Our starting design is an antibody Fv, modelled against an immunity 53 family protein from Chitinophagaceae.

The target sequence: MISWIEQWFFENCDGYWEHENSISIQTSDNPGWIVEIDLSNTQLQDLSIPYSVIEISDRDWIGYSVVNKKFTGVGDIFKLEKIIELFKTLVDKYTGFQ

The starting heavy and light chains: VH: EVQLQQSGPELVKPGASVKMSCKASGYSFTSAPMHWVKQKPGQGLEWIGYIAPYQGDTKYNEKFKGKATLTSDKSSSTAYMELSSLTSEDSAVYYCARGNYLRYWGQGTLVTVSA VL: DIVMTQSPATLSVTPGDRVSLSCRASQSIGNRLHWYRQKSHESPRLLIKYANIKISGIPSRFSGSGSGSDFTLSINSVEPEDVGVYYCQNTYDTLRTFGSGTKLEIK

Numbering runs sequentially along each chain. The heavy chain sits over a helix and loop running from target Phe10 to Tyr16, with CDR-H3 hydrogen bonding to Phe10, Asn12 and Asp14. The light chain reaches the target loop from Asn41 to Gln43 and touches Thr95, while light Arg32 forms a salt bridge with target Glu11. All the structures and binding changes here are computed predictions, and none is measured.

## Round 1: heavy 50

We begin with heavy Y50I, and predicted affinity falls far below the baseline. Heavy Tyr50, in CDR-H2, only grazes target Phe10, yet with isoleucine no reliable pose emerges. So faint a contact does not explain the loss; the ring may help support the neighbouring loops.

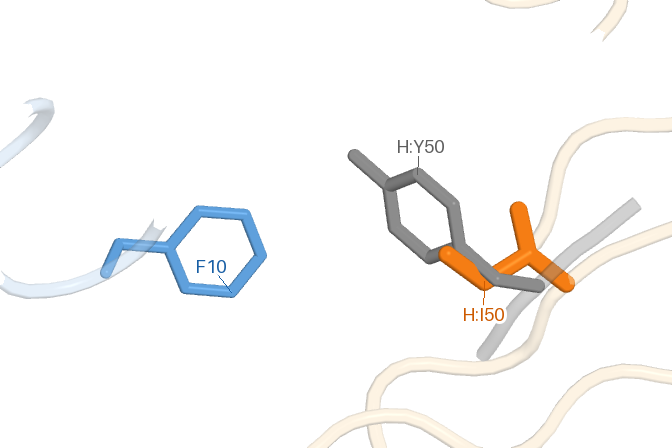
Heavy Y50I beside target Phe10, with the old side chain in gray, the new in orange and the target in blue. The close-ups each come from a single predicted structure, whose polar contacts are dashed; some don't hold up in repeat predictions, and the text doesn't count them.

## Round 2: heavy 27 and light 50

Carrying heavy Y27N and light Y50W, the binder improves in predicted binding. In CDR-H1, Tyr27 lies against target Tyr16 and His19, whereas asparagine hydrogen bonds to the Gly15 backbone. In CDR-L2, tryptophan gives up the tyrosine's bond to the target Glu11 backbone and rests on Gln43, which loses its bonds to light Asn31 and Asn52. We cannot divide the credit from this round, and both replacements enter the baseline.

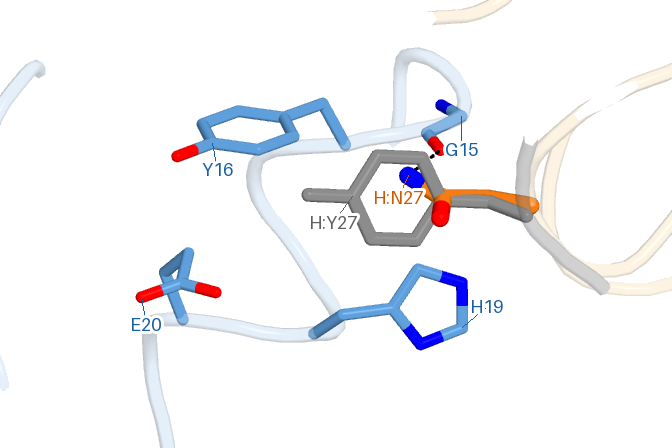
Heavy Y27N with target Gly15, Tyr16, His19 and Glu20.

## Round 3: light 32

Light R32N renders the binder less sticky in the prediction. Arg32, in CDR-L1, pairs with target Glu11 and leans on Phe97, while the short, neutral asparagine merely brushes Gln43 and Phe97. The lost charge and reach probably account for the decline, and arginine stays.

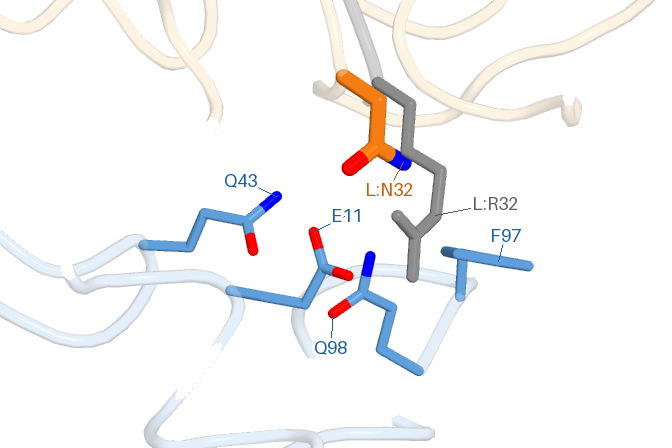
Light R32N with target Glu11, Gln43 and Phe97.

## Round 4: heavy 50 and 101, light 53

With heavy Y50T, heavy Y101K and light I53Y, computed affinity drops sharply. In the baseline, heavy Tyr50 rests on target Phe10, heavy Tyr101 hydrogen bonds to Asp14 and the Asn12 backbone, and light Ile53 lies against Thr42 and Gln43. The variant has no dependable pose, so we cannot single out a cause, although this again removes the ring at heavy 50.

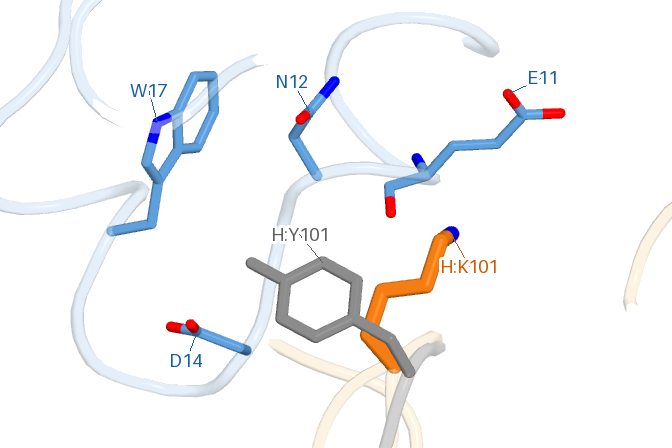
Heavy Y101K, laid onto the earlier design's pose, with target Asn12, Asp14 and Trp17.

## Round 5: heavy 33

Carrying heavy P33Y, the binder is severely impaired in predicted binding. Pro33, in CDR-H1, sits against target Phe10, and with tyrosine the model finds no convincing complex. Proline offers a compact nonpolar surface and restrains the backbone, so tyrosine may crowd the site, loosen the loop, or both.

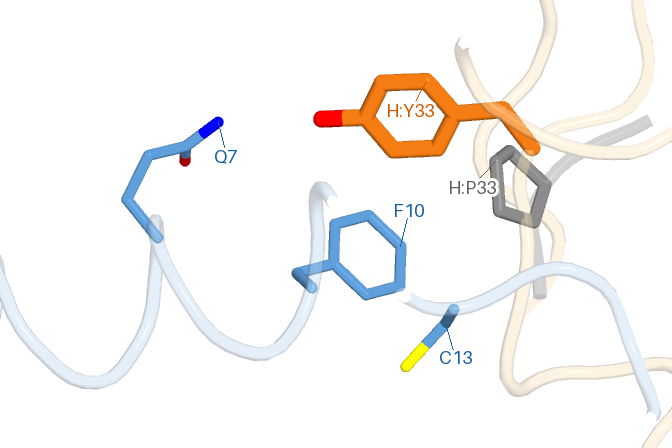
Heavy P33Y with target Gln7, Phe10 and Cys13.

## Round 6: heavy 100

Heavy N100K makes the modelled binder far less sticky. Asn100, in CDR-H3, hydrogen bonds to the target Phe10 backbone and nestles against Phe10 and Glu11. Lysine might seem a natural partner for that glutamate, but no trustworthy pose results. A short amide apparently suits this helix better than a long, charged chain.

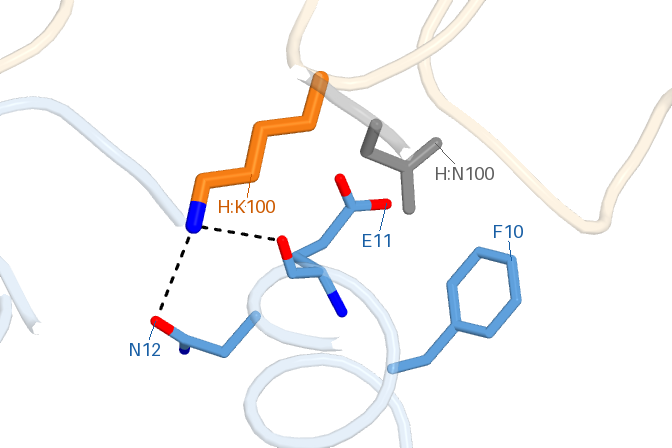
Heavy N100K with target Phe10, Glu11 and Asn12.

## Round 7: heavy 103

For heavy R103Y, predicted affinity is greatly diminished. Arg103, also in CDR-H3, lies against target Asp14, and the tyrosine variant cannot be placed with confidence. A flexible, positive side chain plausibly complements that aspartate in a way a rigid, neutral ring cannot.

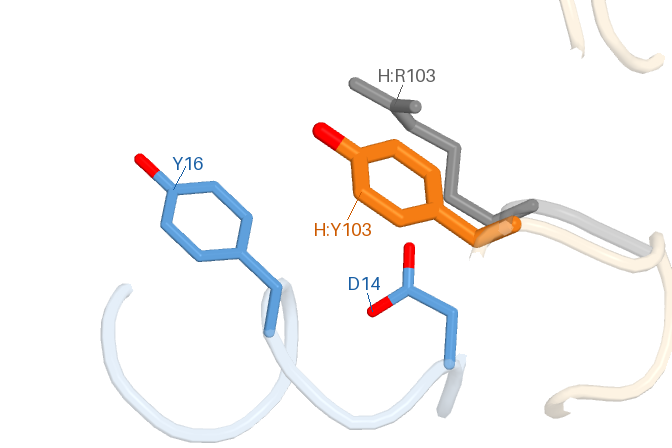
Heavy R103Y with target Asp14 and Tyr16.

## Round 8: heavy 99

Carrying heavy G99K, the binder is expected to bind far more weakly. Gly99 makes only glancing contact with target Cys13 and Asp14, and lysine leaves us without a reliable pose. There may be too little room for a long side chain between CDR-H3 and this target loop, even with an acid nearby.

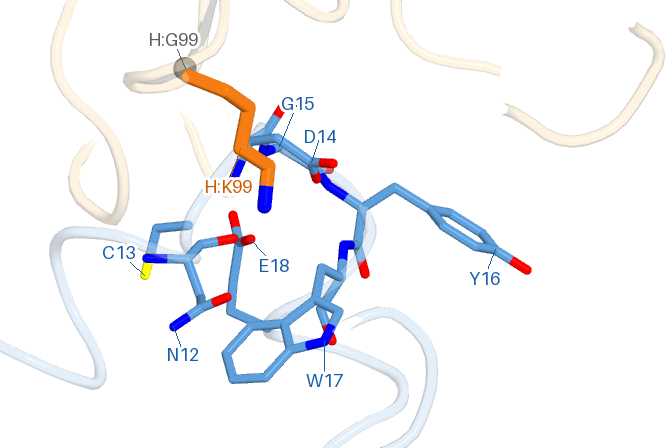
Heavy G99K, laid onto the earlier design's pose, with target Cys13, Asp14 and their neighbours.

## Round 9: light 30

Light G30Y renders the binder stickier in the model. Gly30, in CDR-L1, hardly reaches target Thr95 and Gly96, whereas tyrosine spreads across Tyr94, Thr95 and Gly96. The ring likely helps by covering surface that glycine leaves open. The heavy chain adjusts too: Ala52 takes over from Tyr50 against target Phe10, and Asn100 shifts its hydrogen bonding to Glu11. This becomes the baseline.

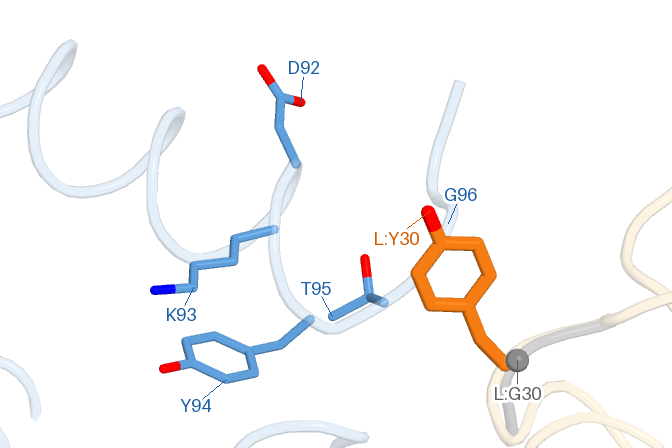
Light G30Y, with the old binder laid onto the new pose, beside target Tyr94, Thr95 and Gly96.

## Round 10: heavy 98

With heavy R98L, predicted affinity improves over the baseline. Arg98, at the base of CDR-H3, by now scarcely meets target Asp14, while leucine settles against it. Closer packing may be worth more here than a charge that makes no salt bridge, though this small contact change is a thin explanation. We carry leucine forward.

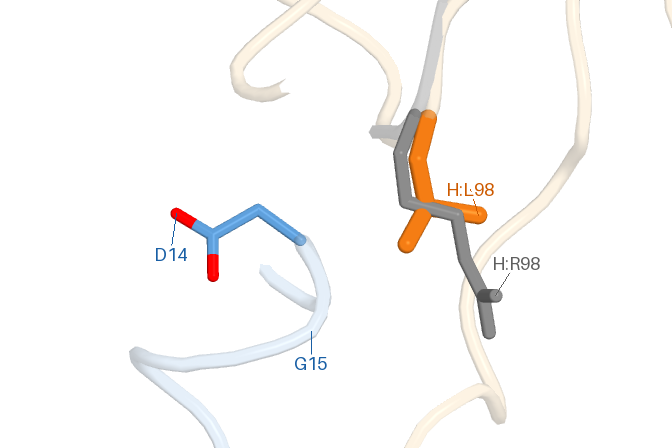
Heavy R98L with target Asp14 and Gly15.

## Round 11: heavy 98 and 101, light 30

Carrying heavy L98R, heavy Y101L and light Y30G, the binder is badly impaired in computed binding, and no credible pose remains. The reversions remove the residues that pack on target Asp14 and on Tyr94 to Gly96. But notice that this variant is simply the round 2 design, which does have a pose, plus Y101L. That implicates heavy Tyr101, whose hydrogen bonding to target Asp14 a leucine side chain cannot reproduce.

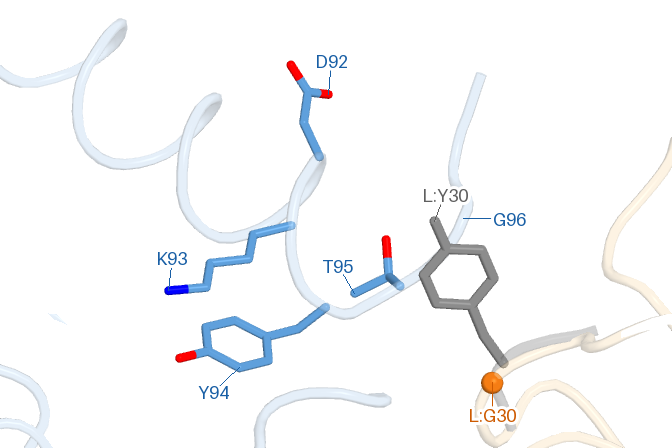
Light Y30G, laid onto the earlier design's pose, with target Tyr94, Thr95 and Gly96.

## Round 12: light 50

Light W50Y leaves the binder less sticky in the prediction. Tryptophan covers target Thr42 and Gln43. Tyrosine keeps Gln43 and hydrogen bonds to Glu11, but loses Thr42, and light Arg32 lets go of the target Thr95 backbone. The broader ring seems more valuable than the new bond. Tryptophan stays, now with support of its own, while heavy Y27N remains untested alone.

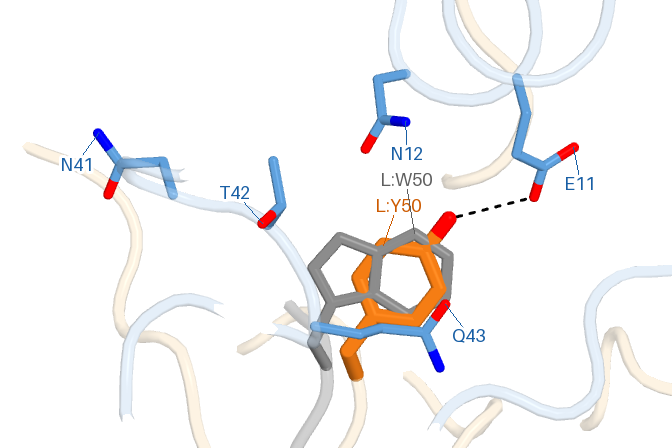
Light W50Y with target Glu11, Thr42 and Gln43.

## Round 13: heavy 99

For heavy G99A, predicted affinity holds at about the baseline level. Alanine presses on target Asp14, which glycine only skims, but heavy Leu98 loses its contact there, Asn100 its bond to the Glu11 backbone, and Arg103 its packing on Tyr16. These changes may cancel. The position seems to accept a methyl group though not a lysine, and we keep glycine.

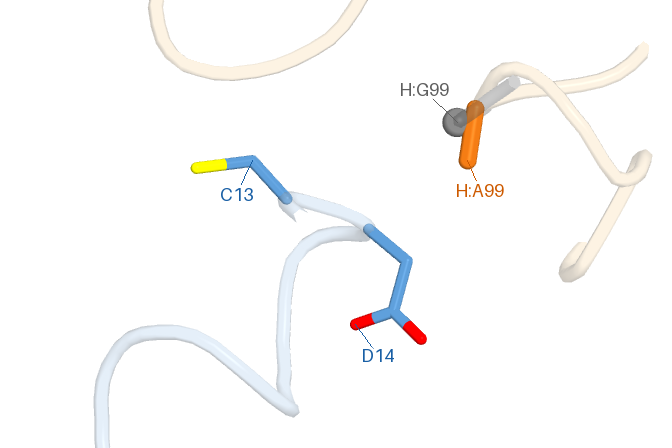
Heavy G99A with target Cys13 and Asp14.

## Round 14: heavy 28, 53 and 104

Carrying heavy S28A, P53A and Y104T, the binder gains in predicted binding. Position 28 trades a faint touch on target His19 for one on Gly15, and position 53 has no lasting target contact either way. Tyr104 lies on target Gly15, whereas threonine just brushes Tyr16.

The new contacts appear elsewhere: heavy Val2 packs against target Tyr16 and bonds to it through the backbone, and heavy Gln55 meets Phe10, although Leu98 leaves Asp14. Smaller side chains may let the heavy chain settle differently. No single replacement can take the credit, and we keep all three.

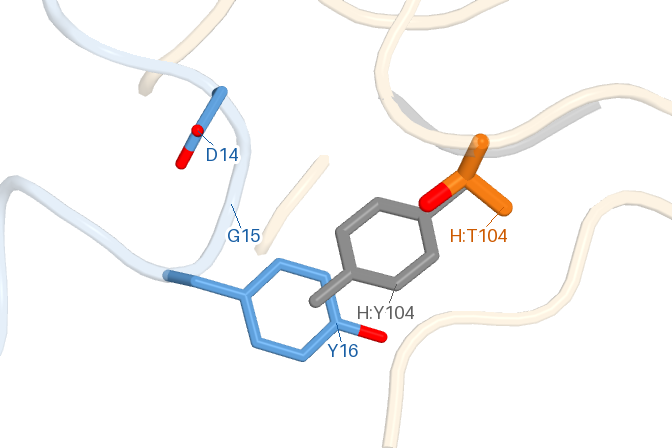
Heavy Y104T with target Asp14, Gly15 and Tyr16.

## Round 15: light 30, 53 and 92

Light Y30D, I53R and Y92W together render the modelled binder much less sticky. Aspartate gives up most of Tyr30's coverage of target Tyr94 to Gly96. Arginine swaps Ile53's packing on Asn41, Thr42 and Gln45 for hydrogen bonds to Asn41 and Gln45. Tryptophan, in CDR-L3, fails to hold Tyr92's contact with Gly96, and light Arg32 loses its bonds to Gln43 and Thr95. Lost packing is a plausible cause, but we cannot separate the replacements, and none is kept.

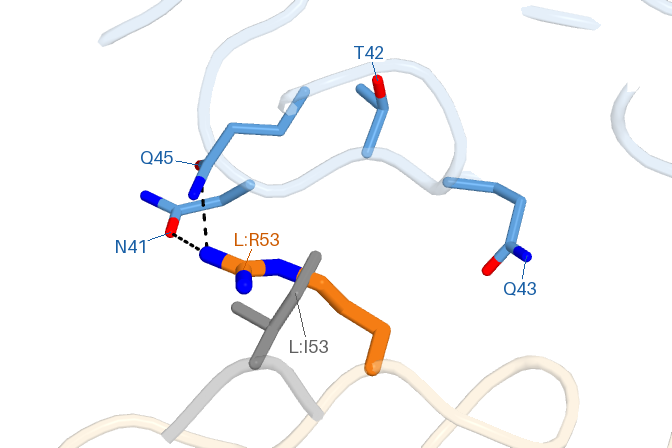
Light I53R with target Asn41, Thr42, Gln43 and Gln45.

## What the target wants

The best design is the round 14 baseline, carrying heavy Y27N, S28A, P53A, R98L and Y104T with light G30Y and Y50W. Its interface is confidently modelled, and it is predicted to bind far better than the start.

Its sequences: VH: EVQLQQSGPELVKPGASVKMSCKASGNAFTSAPMHWVKQKPGQGLEWIGYIAAYQGDTKYNEKFKGKATLTSDKSSSTAYMELSSLTSEDSAVYYCALGNYLRTWGQGTLVTVSA VL: DIVMTQSPATLSVTPGDRVSLSCRASQSIYNRLHWYRQKSHESPRLLIKWANIKISGIPSRFSGSGSGSDFTLSINSVEPEDVGVYYCQNTYDTLRTFGSGTKLEIK

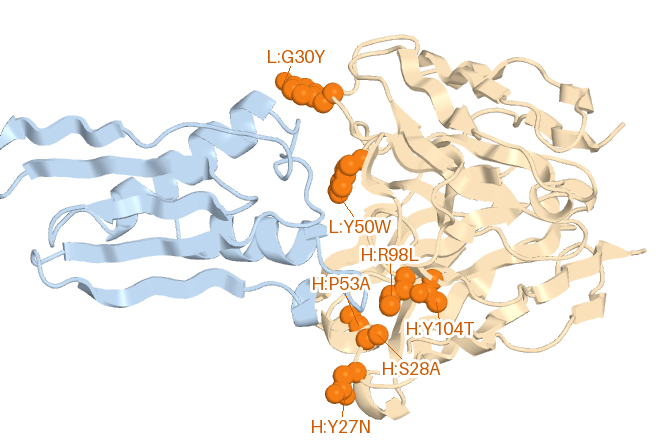
The final complex, with the target in pale blue, the binder in pale orange and side chains that differ from the start as orange spheres.

Around target Glu11, Asn12 and Asp14, the predictions favor specific polar partners: a short amide at heavy 100, tyrosine at heavy 101, and arginines at heavy 103 and light 32. They also favor leucine over arginine at heavy 98, a tiny residue at heavy 99, and keeping heavy Pro33 and Tyr50 near target Phe10.

On the light chain, they favor broad aromatic surfaces, with tyrosine at 30 over target Tyr94 to Gly96 and tryptophan at 50 over Thr42 and Gln43. Light Ile53 and Tyr92 look worth keeping, though they are only ever replaced in combination.

The predictions disfavor bulk at heavy 33, lysine at heavy 99 or 100 despite the nearby acids, and giving up light-chain packing for extra hydrogen bonds.